# A nanobody against a Bacillota nuclease domain

Let's begin with a phenylalanine on one of the target's strands, where the first two binding loops of our starting nanobody meet. The target is a Phage-Barnase-EndoU-ColicinE5/D-RelE like nuclease 2 domain-containing protein from Bacillota, possibly just one domain of it.

Here is the target: MDILPKKKKESATDPYTTANTMAALEFDANDVCEELKAITVKDYAETMFDDRNAAAPPFFVFYRNIQTKDVYIKVKIRDKATGKVFCVSFHFVRYPKPSPLPYEG

And here is the starting nanobody: QVQLQESGGGLVQAGGSLRLSCAASGSTISEYFSTWYRQAPGKQREWVATMVFGGPINYASSVEGRFTLSRDNAKNTVYLQMNSLKPEDTAVYYCNLINIVVGYWGQGTQVTVSS

Backbone model:
Amino acid sequence: MDILPKKKKESATDPYTTANTMAALEFDANDVCEELKAITVKDYAETMFDDRNAAAPPFFVFYRNIQTKDVYIKVKIRDKATGKVFCVSFHFVRYPKPSPLPYEG
Amino acid sequence: QVQLQESGGGLVQAGGSLRLSCAASGSTISEYFSTWYRQAPGKQREWVATMVFGGPINYASSVEGRFTLSRDNAKNTVYLQMNSLKPEDTAVYYCNLINIVVGYWGQGTQVTVSS
């Protein structure tokens, strides 16, 4: 399970960061992995293409409700080393999630 | 132990069509992102298309409108229909099944498009 490191200048008080979201949920990397395994197509929101590298796979964005709060999840297929998917973002939403999601039903 | 077997490659003239197949065993394809990559000699492997579970399908801009990714759950097989082929589509094509935790690769199938 791969989670990208926090951004260079993340604020320690900003609840909308991966590190602070995990702390608030009391999640370690294994807890995040279990939530990622539970993702279904109904959680899918959008695909974000990598403008810097057209040969790379895009990012895929999902939302899940965890402990009564919406969490923004962004993942990427890593094609250089292992081809594993890894979590780029896992954080509480700053603004309400889009509704309806494209495949929620 | 998921195993992937690609097939359907070959030699085709420009403007022609091929259908690649990726048959999976050992797991159900609906549990994965179904992805195709390609690699030409001396070039970096490049992403071609991905289906997110059974839902959204996305294509690289170089193949959009010409290539169609699909799957047949009953045959546990992923397909890449390639139309209007160009010499620059010449590459080894790789099937990749990946979920959040693990990923699997096929051995590749050669596609050669002659002018």
């Amino acid at each position: 399970m791969d989670i990208l490191p926090k951004k260079k200048k993340e604020s320690a008080t900003d609840p909308y960061t991966t590190a602070n979201t995990m702390a608030a949920l009391e999640f370690d990397a294994n807890d995040v992995c279990e939530e990622l395994k539970a993702i279904t197509v109904k959680d899918y929101a959008e695909t974000m293409f990598d403008d810097r590298n057209a040969a790379a796979p895009p990012f895929f964005v999902f939302y899940r409700n965890i402990q009564t709060k919406d969490v923004y999840i962004k993942v990427k297929i890593r094609d250089k080393a292992t081809g594993k998917v890894f979590c780029v973002s896992f954080h509480f939403v700053r603004y309400p999630k889009p509704s309806p999601l494209p495949y929620e039903g | 132990q998921v195993q992937l077997q690609e097939s359907g490659g070959g030699l085709v003239q420009a403007g022609g069509s091929l259908r690649l197949s990726c048959a999976a065993s050992g797991s159900t394809i609906s549990e994965y992102f179904s992805t195709w990559y390609r690699q030409a000699p001396g070039k970096q492997r490049e992403w071609v298309a991905t289906m997110v579970f059974g839902g959204p399908i996305n294509y690289a801009s170089s193949v959009e409108g010409r290539f169609t990714l699909s799957r047949d759950n009953a045959k546990n097989t992923v397909y890449l229909q390639m139309n209007s082929l160009k010499p620059e589509d010449t590459a080894v094509y790789y099937c990749n099944l990946i979920n959040i935790v693990v990923g699997y690769w096929g051995q590749g199938t050669q596609v050669t498009v002659s002018s």

Every structure and every shift in binding you will meet is a computed prediction, unchecked by experiment. Numbering runs sequentially along each chain, with no antibody scheme.

That phenylalanine is target Phe60, and against it lie the binder's Phe33, from the CDR1 loop, and Thr50 and Val52, from CDR2. The binder's CDR3 reaches target Leu36, Ile77 and Val85, while its framework Trp47 rests on the target loop around Pro57. Each design we look at builds on the best design so far.

## Threonine 50 to serine, glycine 55 to glutamate, tyrosine 59 to arginine, asparagine 99 to aspartate

Adding these four substitutions should make binding far weaker. The binder's Thr50 loses a methyl group beside target Phe60, and three peripheral positions in CDR2 and CDR3 acquire charges. No reliable pose emerges, so we cannot say which matters.

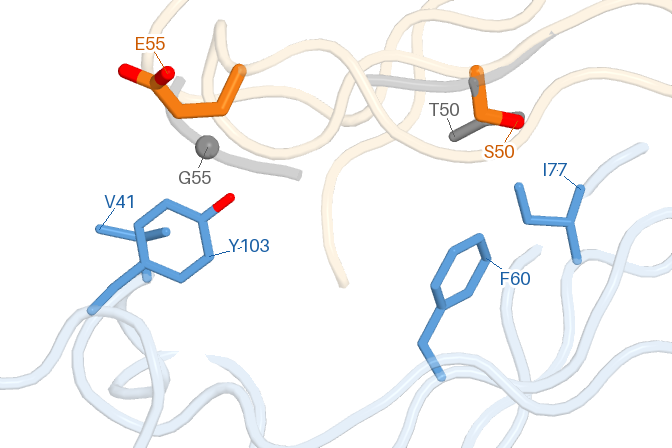
Threonine 50 to serine and glycine 55 to glutamate are laid onto the earlier pose near target Phe60 and Tyr103, with old side chains gray, new ones orange and target residues blue. Only one of the repeated predictions is pictured each time, with dashes for its possible hydrogen bonds; the text follows the consensus of the predictions, so the two can differ.

## Phenylalanine 53 to valine, asparagine 58 to leucine, isoleucine 100 to serine, valine 101 to glutamine

After these substitutions, predicted affinity is much lower, and the complex is too uncertain to inspect. All four original residues touch the target. In particular, the binder's Phe53 covers target Thr40, Val41 and Phe62, and its Asn58 hydrogen-bonds to target Thr47. A small valine and a nonpolar leucine are unlikely to do those jobs.

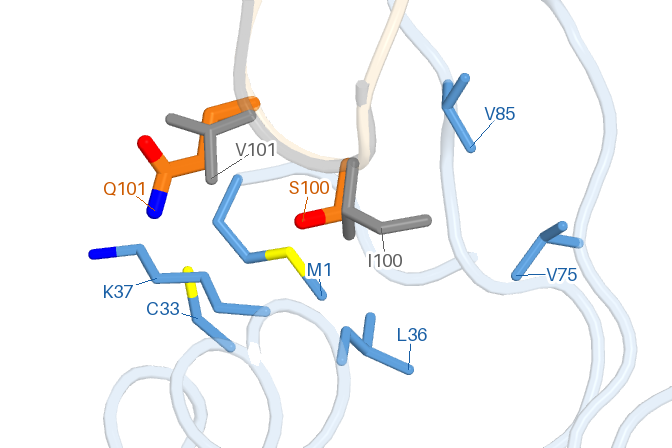
Isoleucine 100 to serine and valine 101 to glutamine are laid onto the earlier pose near target Leu36, Lys37 and Val85.

## Phenylalanine 53 to tyrosine, asparagine 58 to aspartate, tyrosine 59 to tryptophan, isoleucine 100 to proline

Note that predicted binding goes down with this set. The binder's Tyr53 keeps target Val41 but loses Thr40 and Phe62. Its Asp58 preserves the hydrogen bond to target Thr47, its Trp59 finds no lasting partner, and its Pro100 trades target Val85 for Ile39 and Phe62. The lost packing may contribute.

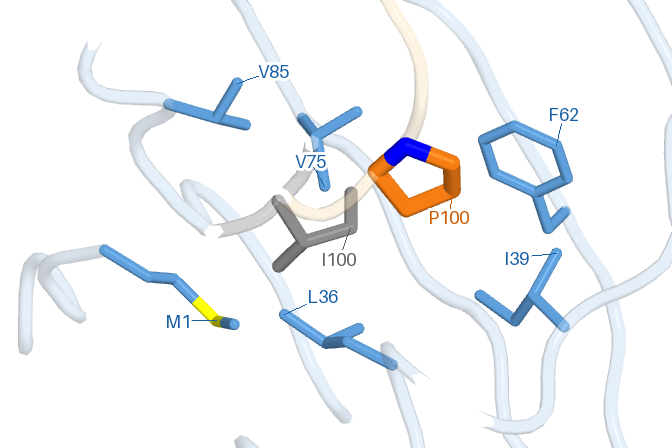
Isoleucine 100 to proline is shown with target Leu36, Ile39, Phe62 and Val85.

## Glycine 55 to isoleucine

Versus the best design so far, this variant is probably the weaker binder. The glycine, in CDR2, only grazes target Val41 and Tyr103, whereas isoleucine settles against Tyr103. So we gain a contact and still do worse, which the contacts alone do not explain.

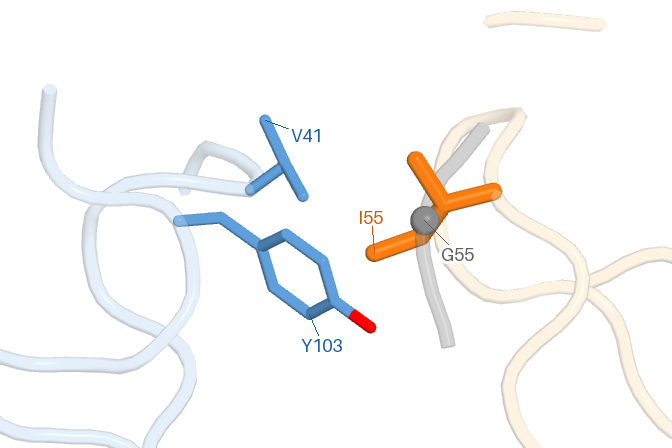
Glycine 55 to isoleucine is shown with target Val41 and Tyr103.

## Proline 56 to tryptophan, asparagine 58 to tyrosine, isoleucine 98 to leucine

We can mark this design as probably a much worse binder. The binder's Pro56 sits against target Tyr44 and Tyr103, its Asn58 against Thr47, and its Ile98 against Ile77 and Gly83 through Val85. Two large rings may crowd CDR2, but without a trustworthy pose that is a guess.

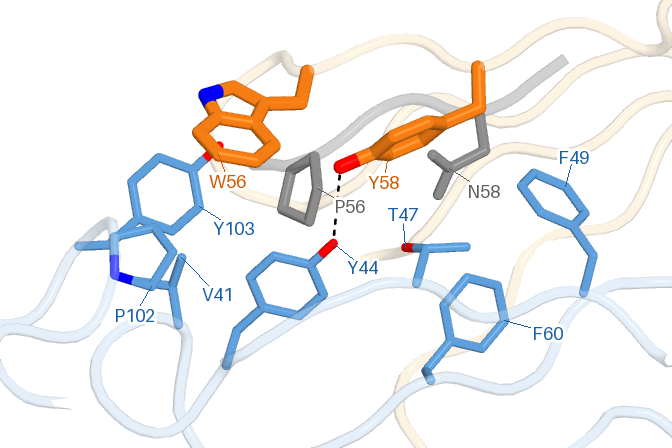
Proline 56 to tryptophan and asparagine 58 to tyrosine are shown with target Tyr44, Thr47 and Tyr103.

## Isoleucine 100 to glutamate

Set against the best design so far, this variant is about indistinguishable in predicted binding. The CDR3 glutamate keeps target Leu36 and exchanges Val85 for Lys37, whose positive charge may suit it. Meanwhile, the binder's Asn99 gains a backbone hydrogen bond to target Val85, perhaps offsetting lost packing. We keep the isoleucine.

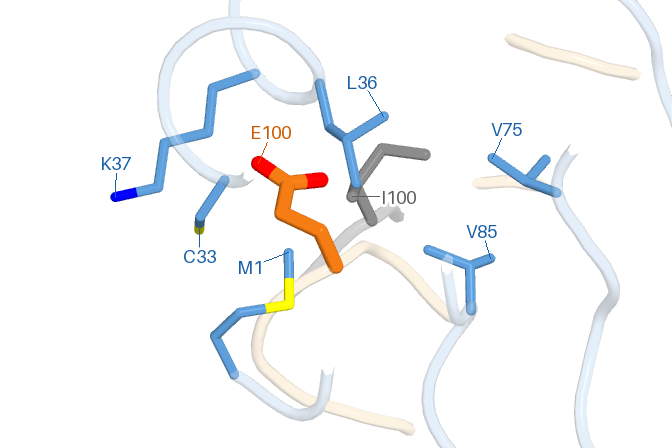
Isoleucine 100 to glutamate is shown with target Leu36, Lys37 and Val85.

## Serine 30 to asparagine, asparagine 99 to serine, valine 102 to aspartate

Adding these three substitutions should make binding tighter. Where the binder's Asn99 only brushes target Val85, Ser99 forms a backbone-to-backbone hydrogen bond with it, and the binder's Phe33 now reaches Val85 too. Its Asn30 stays clear of the target, and its Asp102 just skims target Gly83. Better seating of CDR3 is plausible, though no substitution is isolated. We carry all three forward.

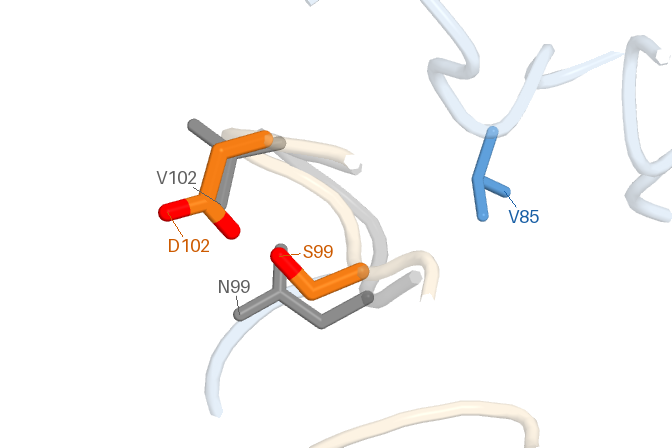
Asparagine 99 to serine and valine 102 to aspartate are shown with target Val85.

## Phenylalanine 53 to threonine, glycine 55 to leucine, aspartate 102 to phenylalanine

After these substitutions, expected affinity is far lower, with no dependable pose. Binder positions 55 and 102 have little contact to lose, while threonine removes the ring lying on target Val41 and Phe62. That ring is a suspect, although added bulk elsewhere could also hurt.

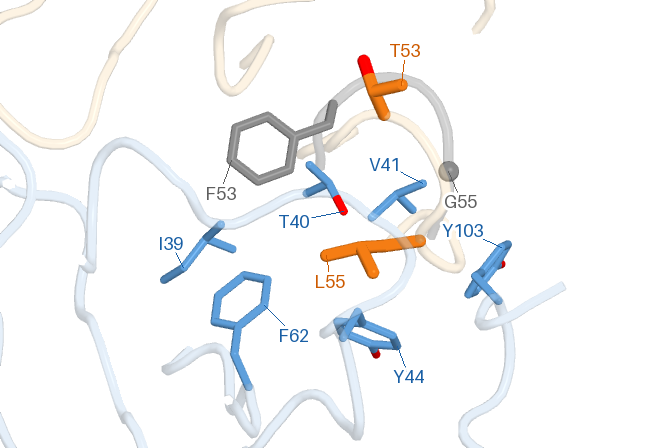
Phenylalanine 53 to threonine and glycine 55 to leucine are laid onto the earlier pose near target Val41, Phe62 and Tyr103.

## Phenylalanine 33 to isoleucine, valine 52 to glutamine, glycine 55 to tryptophan, tyrosine 59 to histidine

Here, predicted binding goes sharply down, and the binder cannot be placed with confidence. Its Phe33 and Val52 both cover target Phe60 and Phe62. Removing a ring and bringing a polar amide to that oily surface could be costly, but the two peripheral substitutions may share the blame.

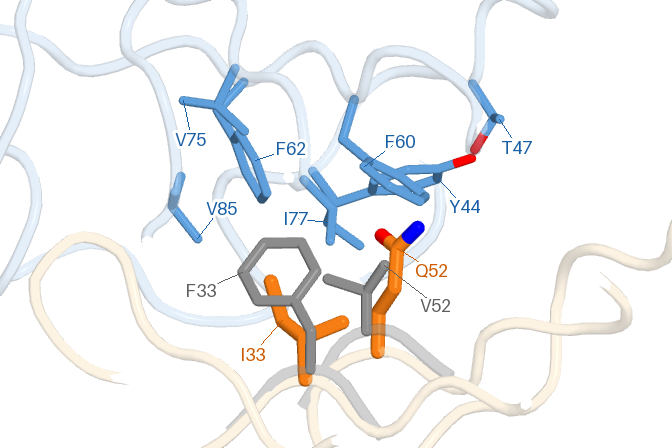
Phenylalanine 33 to isoleucine and valine 52 to glutamine are laid onto the earlier pose near target Phe60, Phe62 and Ile77.

## Valine 52 to isoleucine, glycine 55 to valine, proline 56 to valine, isoleucine 100 to valine

Versus the best design so far, this variant is probably the stronger binder. The binder's Ile52 keeps target Phe60 and Phe62, its Val55 leans on Tyr103, and its Val56 retains Tyr44 and Tyr103. Its Val100 holds target Leu36 and Val85 while trading Met1 for Lys37, and its Phe53 picks up Ile39. These modest nonpolar changes may refine the fit together, and all four stay.

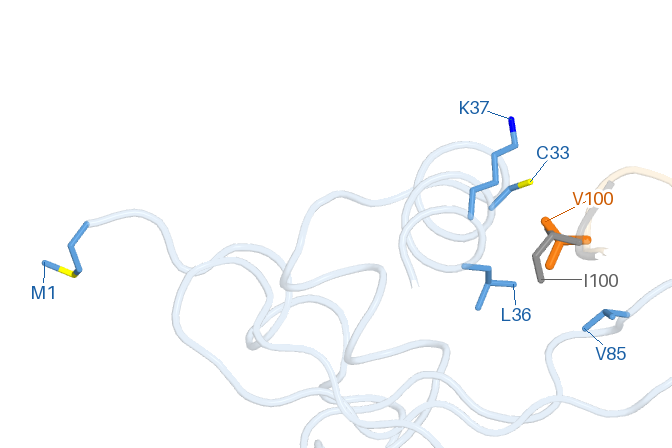
Isoleucine 100 to valine is shown with target Met1, Leu36, Lys37 and Val85.

## Valine 55 to alanine

This one we can label a probably neutral change. Alanine gives up the CDR2 valine's packing on target Tyr103 and merely skirts that ring and Val41. Recall that isoleucine also reaches Tyr103 without helping, so this contact seems worth little. Valine remains.

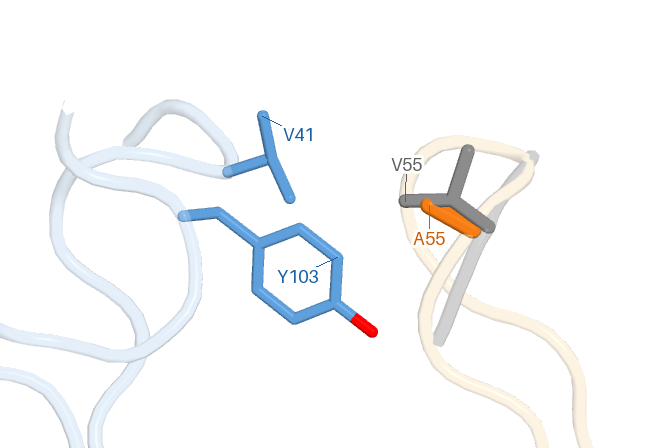
Valine 55 to alanine is shown with target Val41 and Tyr103.

## Isoleucine 98 to alanine

Set against the best design so far, this variant comes out superior in predicted binding. The CDR3 alanine keeps target Ile77 and Lys84 but lets go of Gly83 and Val85. Now look at its neighbors: the binder's Asn96 hydrogen-bonds to the backbone of target Gly83, and its Trp105 moves against the same residue. The smaller side chain may let that target loop come closer, outweighing lost contacts such as the hydrogen bond from binder Arg45 to target Asp79. We adopt the alanine.

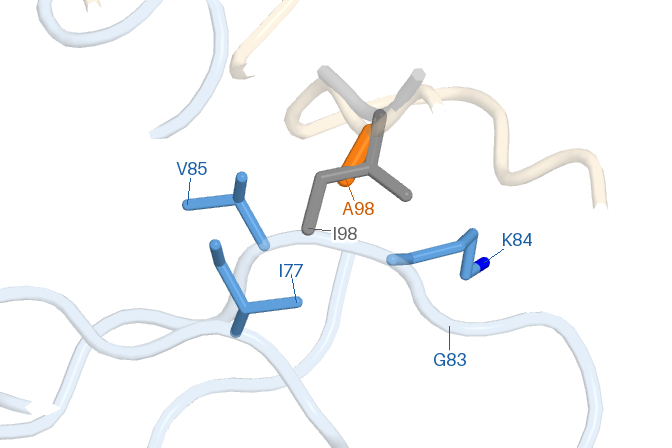
Isoleucine 98 to alanine is shown with target Ile77, Gly83, Lys84 and Val85.

## Phenylalanine 53 to glutamine, serine 99 to tyrosine, valine 100 to leucine

Adding these substitutions should make binding much weaker. The binder's Gln53 hydrogen-bonds to the backbone of target Val41 but abandons Ile39 and Phe62, and its Leu100 loses target Cys33. The hydrogen bonds from binder positions 99 and 96 to target Val85 and Gly83 also disappear. The new polar contact apparently cannot repay all this.

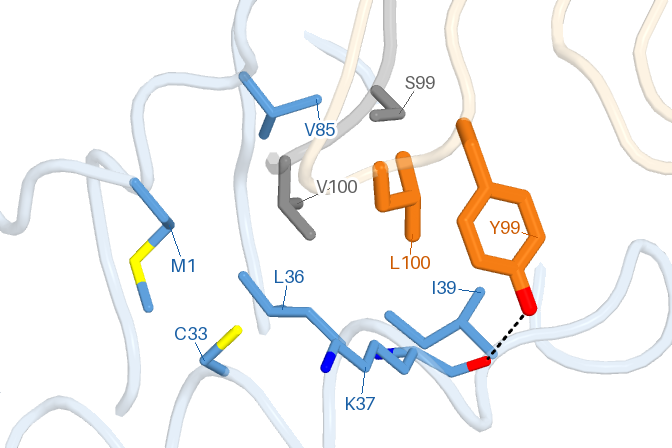
Serine 99 to tyrosine and valine 100 to leucine are shown with target Cys33, Leu36, Lys37 and Val85.

## Asparagine 58 to leucine, serine 99 to aspartate, aspartate 102 to glutamate, glycine 103 to isoleucine

After these substitutions, computed affinity is far lower. The binder's Leu58 touches target Thr47 and Phe60, its Ile103 meets target Gly83 and Lys84, and its Glu102 drifts out of contact. But the hydrogen bonds to target Thr47, Val85 and Gly83 are gone, and extra nonpolar contact seems a poor replacement.

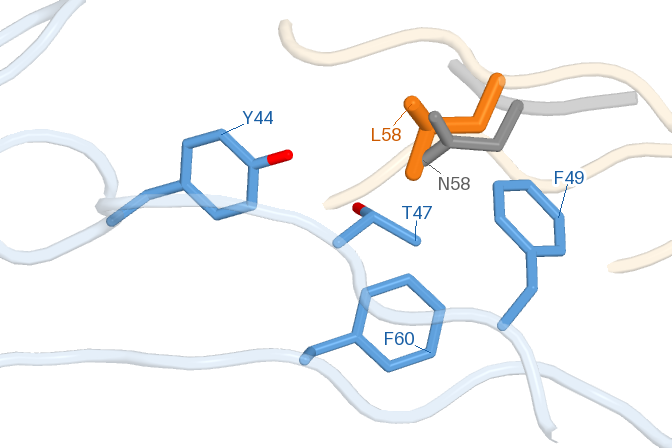
Asparagine 58 to leucine is shown with target Thr47 and Phe60.

## Serine 99 to valine

Note that predicted binding goes down with this single CDR3 substitution. The backbone hydrogen bond to target Val85 vanishes, as does the one from binder Asn96 to target Gly83. Binder positions 98 and 100 also lose packing, although binder Tyr32 gains contacts with target Leu36 and Ile39. Valine has the same backbone groups as serine, so its branched side chain probably shifts the loop.

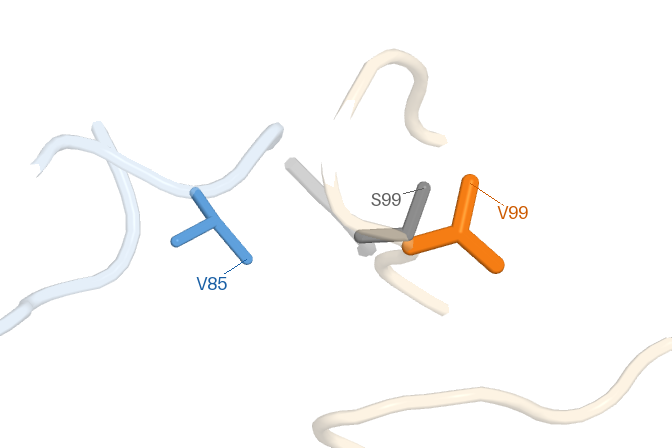
Serine 99 to valine is shown with target Val85.

## Threonine 35 to tyrosine, valine 100 to tryptophan, aspartate 102 to phenylalanine

Versus the best design so far, this is probably the weaker binder. Its Tyr35 reaches target Pro57 and Ile77, and its Trp100 spreads onto Lys37, Ile39 and Val75 while hydrogen-bonding to the Leu36 backbone. Its Phe102 hardly engages. Yet binder Phe33, Ile52 and Asn96 lose target Ile77, Phe62 and Gly83, respectively, suggesting that the new bulk displaces established contacts.

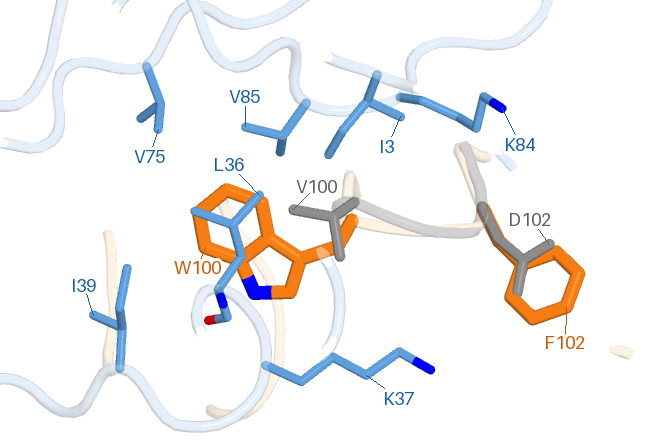
Valine 100 to tryptophan and aspartate 102 to phenylalanine are shown with target Leu36, Ile39, Lys84 and Val85.

## Tyrosine 104 to leucine

We can mark this as probably neutral. The CDR3 tyrosine only brushes target Thr82, and leucine makes no persistent contact, so little seems at stake. The binder's Arg45 and Trp105 gain contacts with target Asp79, to no clear benefit, and we keep the tyrosine.

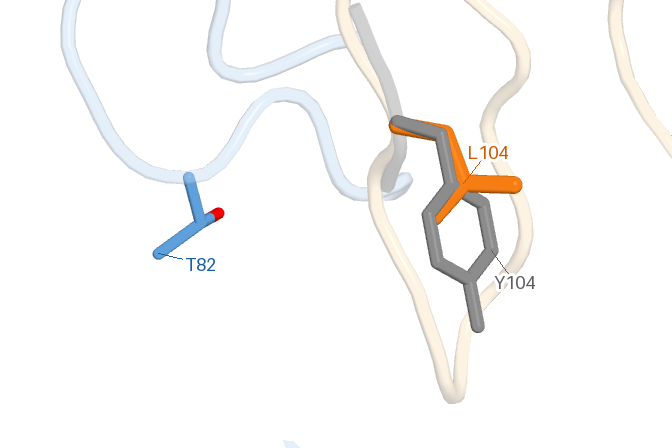
Tyrosine 104 to leucine is shown with target Thr82.

## Phenylalanine 33 to methionine, isoleucine 52 to valine, valine 56 to leucine, serine 99 to methionine

Set against the best design so far, this variant is far inferior in predicted binding. The binder's Met33 loses target Val75 and Val85, and its Val52 loses Tyr44 and Phe62, though its Leu56 adds Val41. Its Met99 keeps the backbone bond to target Val85, so that bond alone is not enough. Thinner central packing, and the loss of binder Asn96's bond to target Gly83, may explain the drop.

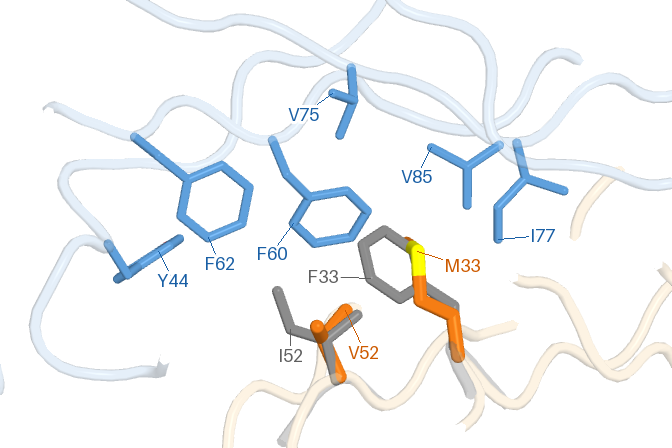
Phenylalanine 33 to methionine and isoleucine 52 to valine are shown with target Phe60, Phe62, Val75 and Val85.

## Phenylalanine 53 to tryptophan

Adding this CDR2 substitution should make binding about the same. Tryptophan covers target Ile39, Thr40, Val41 and Phe62, just as phenylalanine does. The binder's Val55 gains a backbone hydrogen bond to target Tyr103, while its Ile52 loses Phe62. The larger ring appears tolerated, and phenylalanine stays.

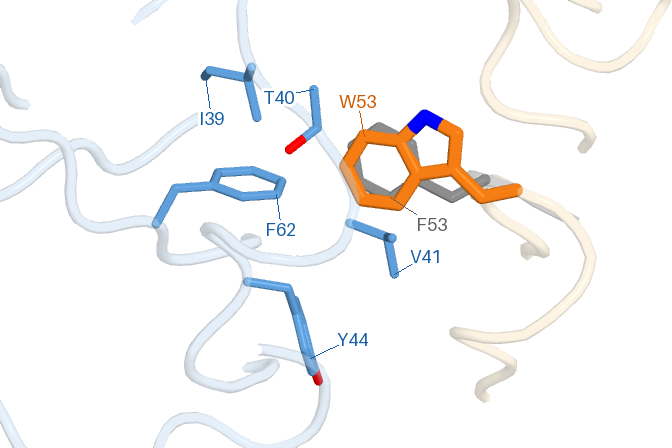
Phenylalanine 53 to tryptophan is shown with target Ile39, Thr40, Val41 and Phe62.

## What this target wants

Our best design is the one that introduces isoleucine 98 to alanine. It also inherits Asn30, Ile52, Val55, Val56, Ser99, Val100 and Asp102. It has a confidently modelled interface and is predicted to bind far better than the start.

Here is its sequence: QVQLQESGGGLVQAGGSLRLSCAASGSTINEYFSTWYRQAPGKQREWVATMIFGVVINYASSVEGRFTLSRDNAKNTVYLQMNSLKPEDTAVYYCNLASVVDGYWGQGTQVTVSS

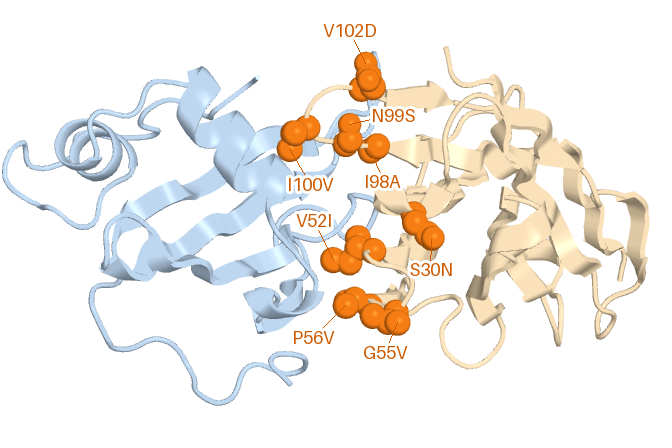
The final complex has the target in pale blue, the binder in pale orange and side chains that differ from the start as orange spheres.

The predictions favor nonpolar cover over target Phe60, Phe62 and their neighbors: phenylalanine at binder position 33, a branched aliphatic residue at 52, and phenylalanine or tryptophan at 53. Alongside these, they keep the binder's Val56 on target Tyr44 and Tyr103, its Asn58 hydrogen-bonded to target Thr47, and its framework Tyr37 and Trp47 on the target's Pro57 loop, although those framework residues are never varied.

In CDR3, they favor small side chains. The binder's Ala98 and Ser99 go with hydrogen bonds to the backbone of target Gly83 and Val85, and its Val100 fits beside target Leu36, at a position that also tolerates glutamate in an earlier design. Binder positions 55 and 104 offer some freedom, though isoleucine at 55 is disfavored.

What the predictions suggest avoiding is valine at binder position 99 and, on the weaker evidence of combined substitutions, small or polar residues at 53 and added bulk that gains contacts at the expense of the central packing and backbone hydrogen bonds.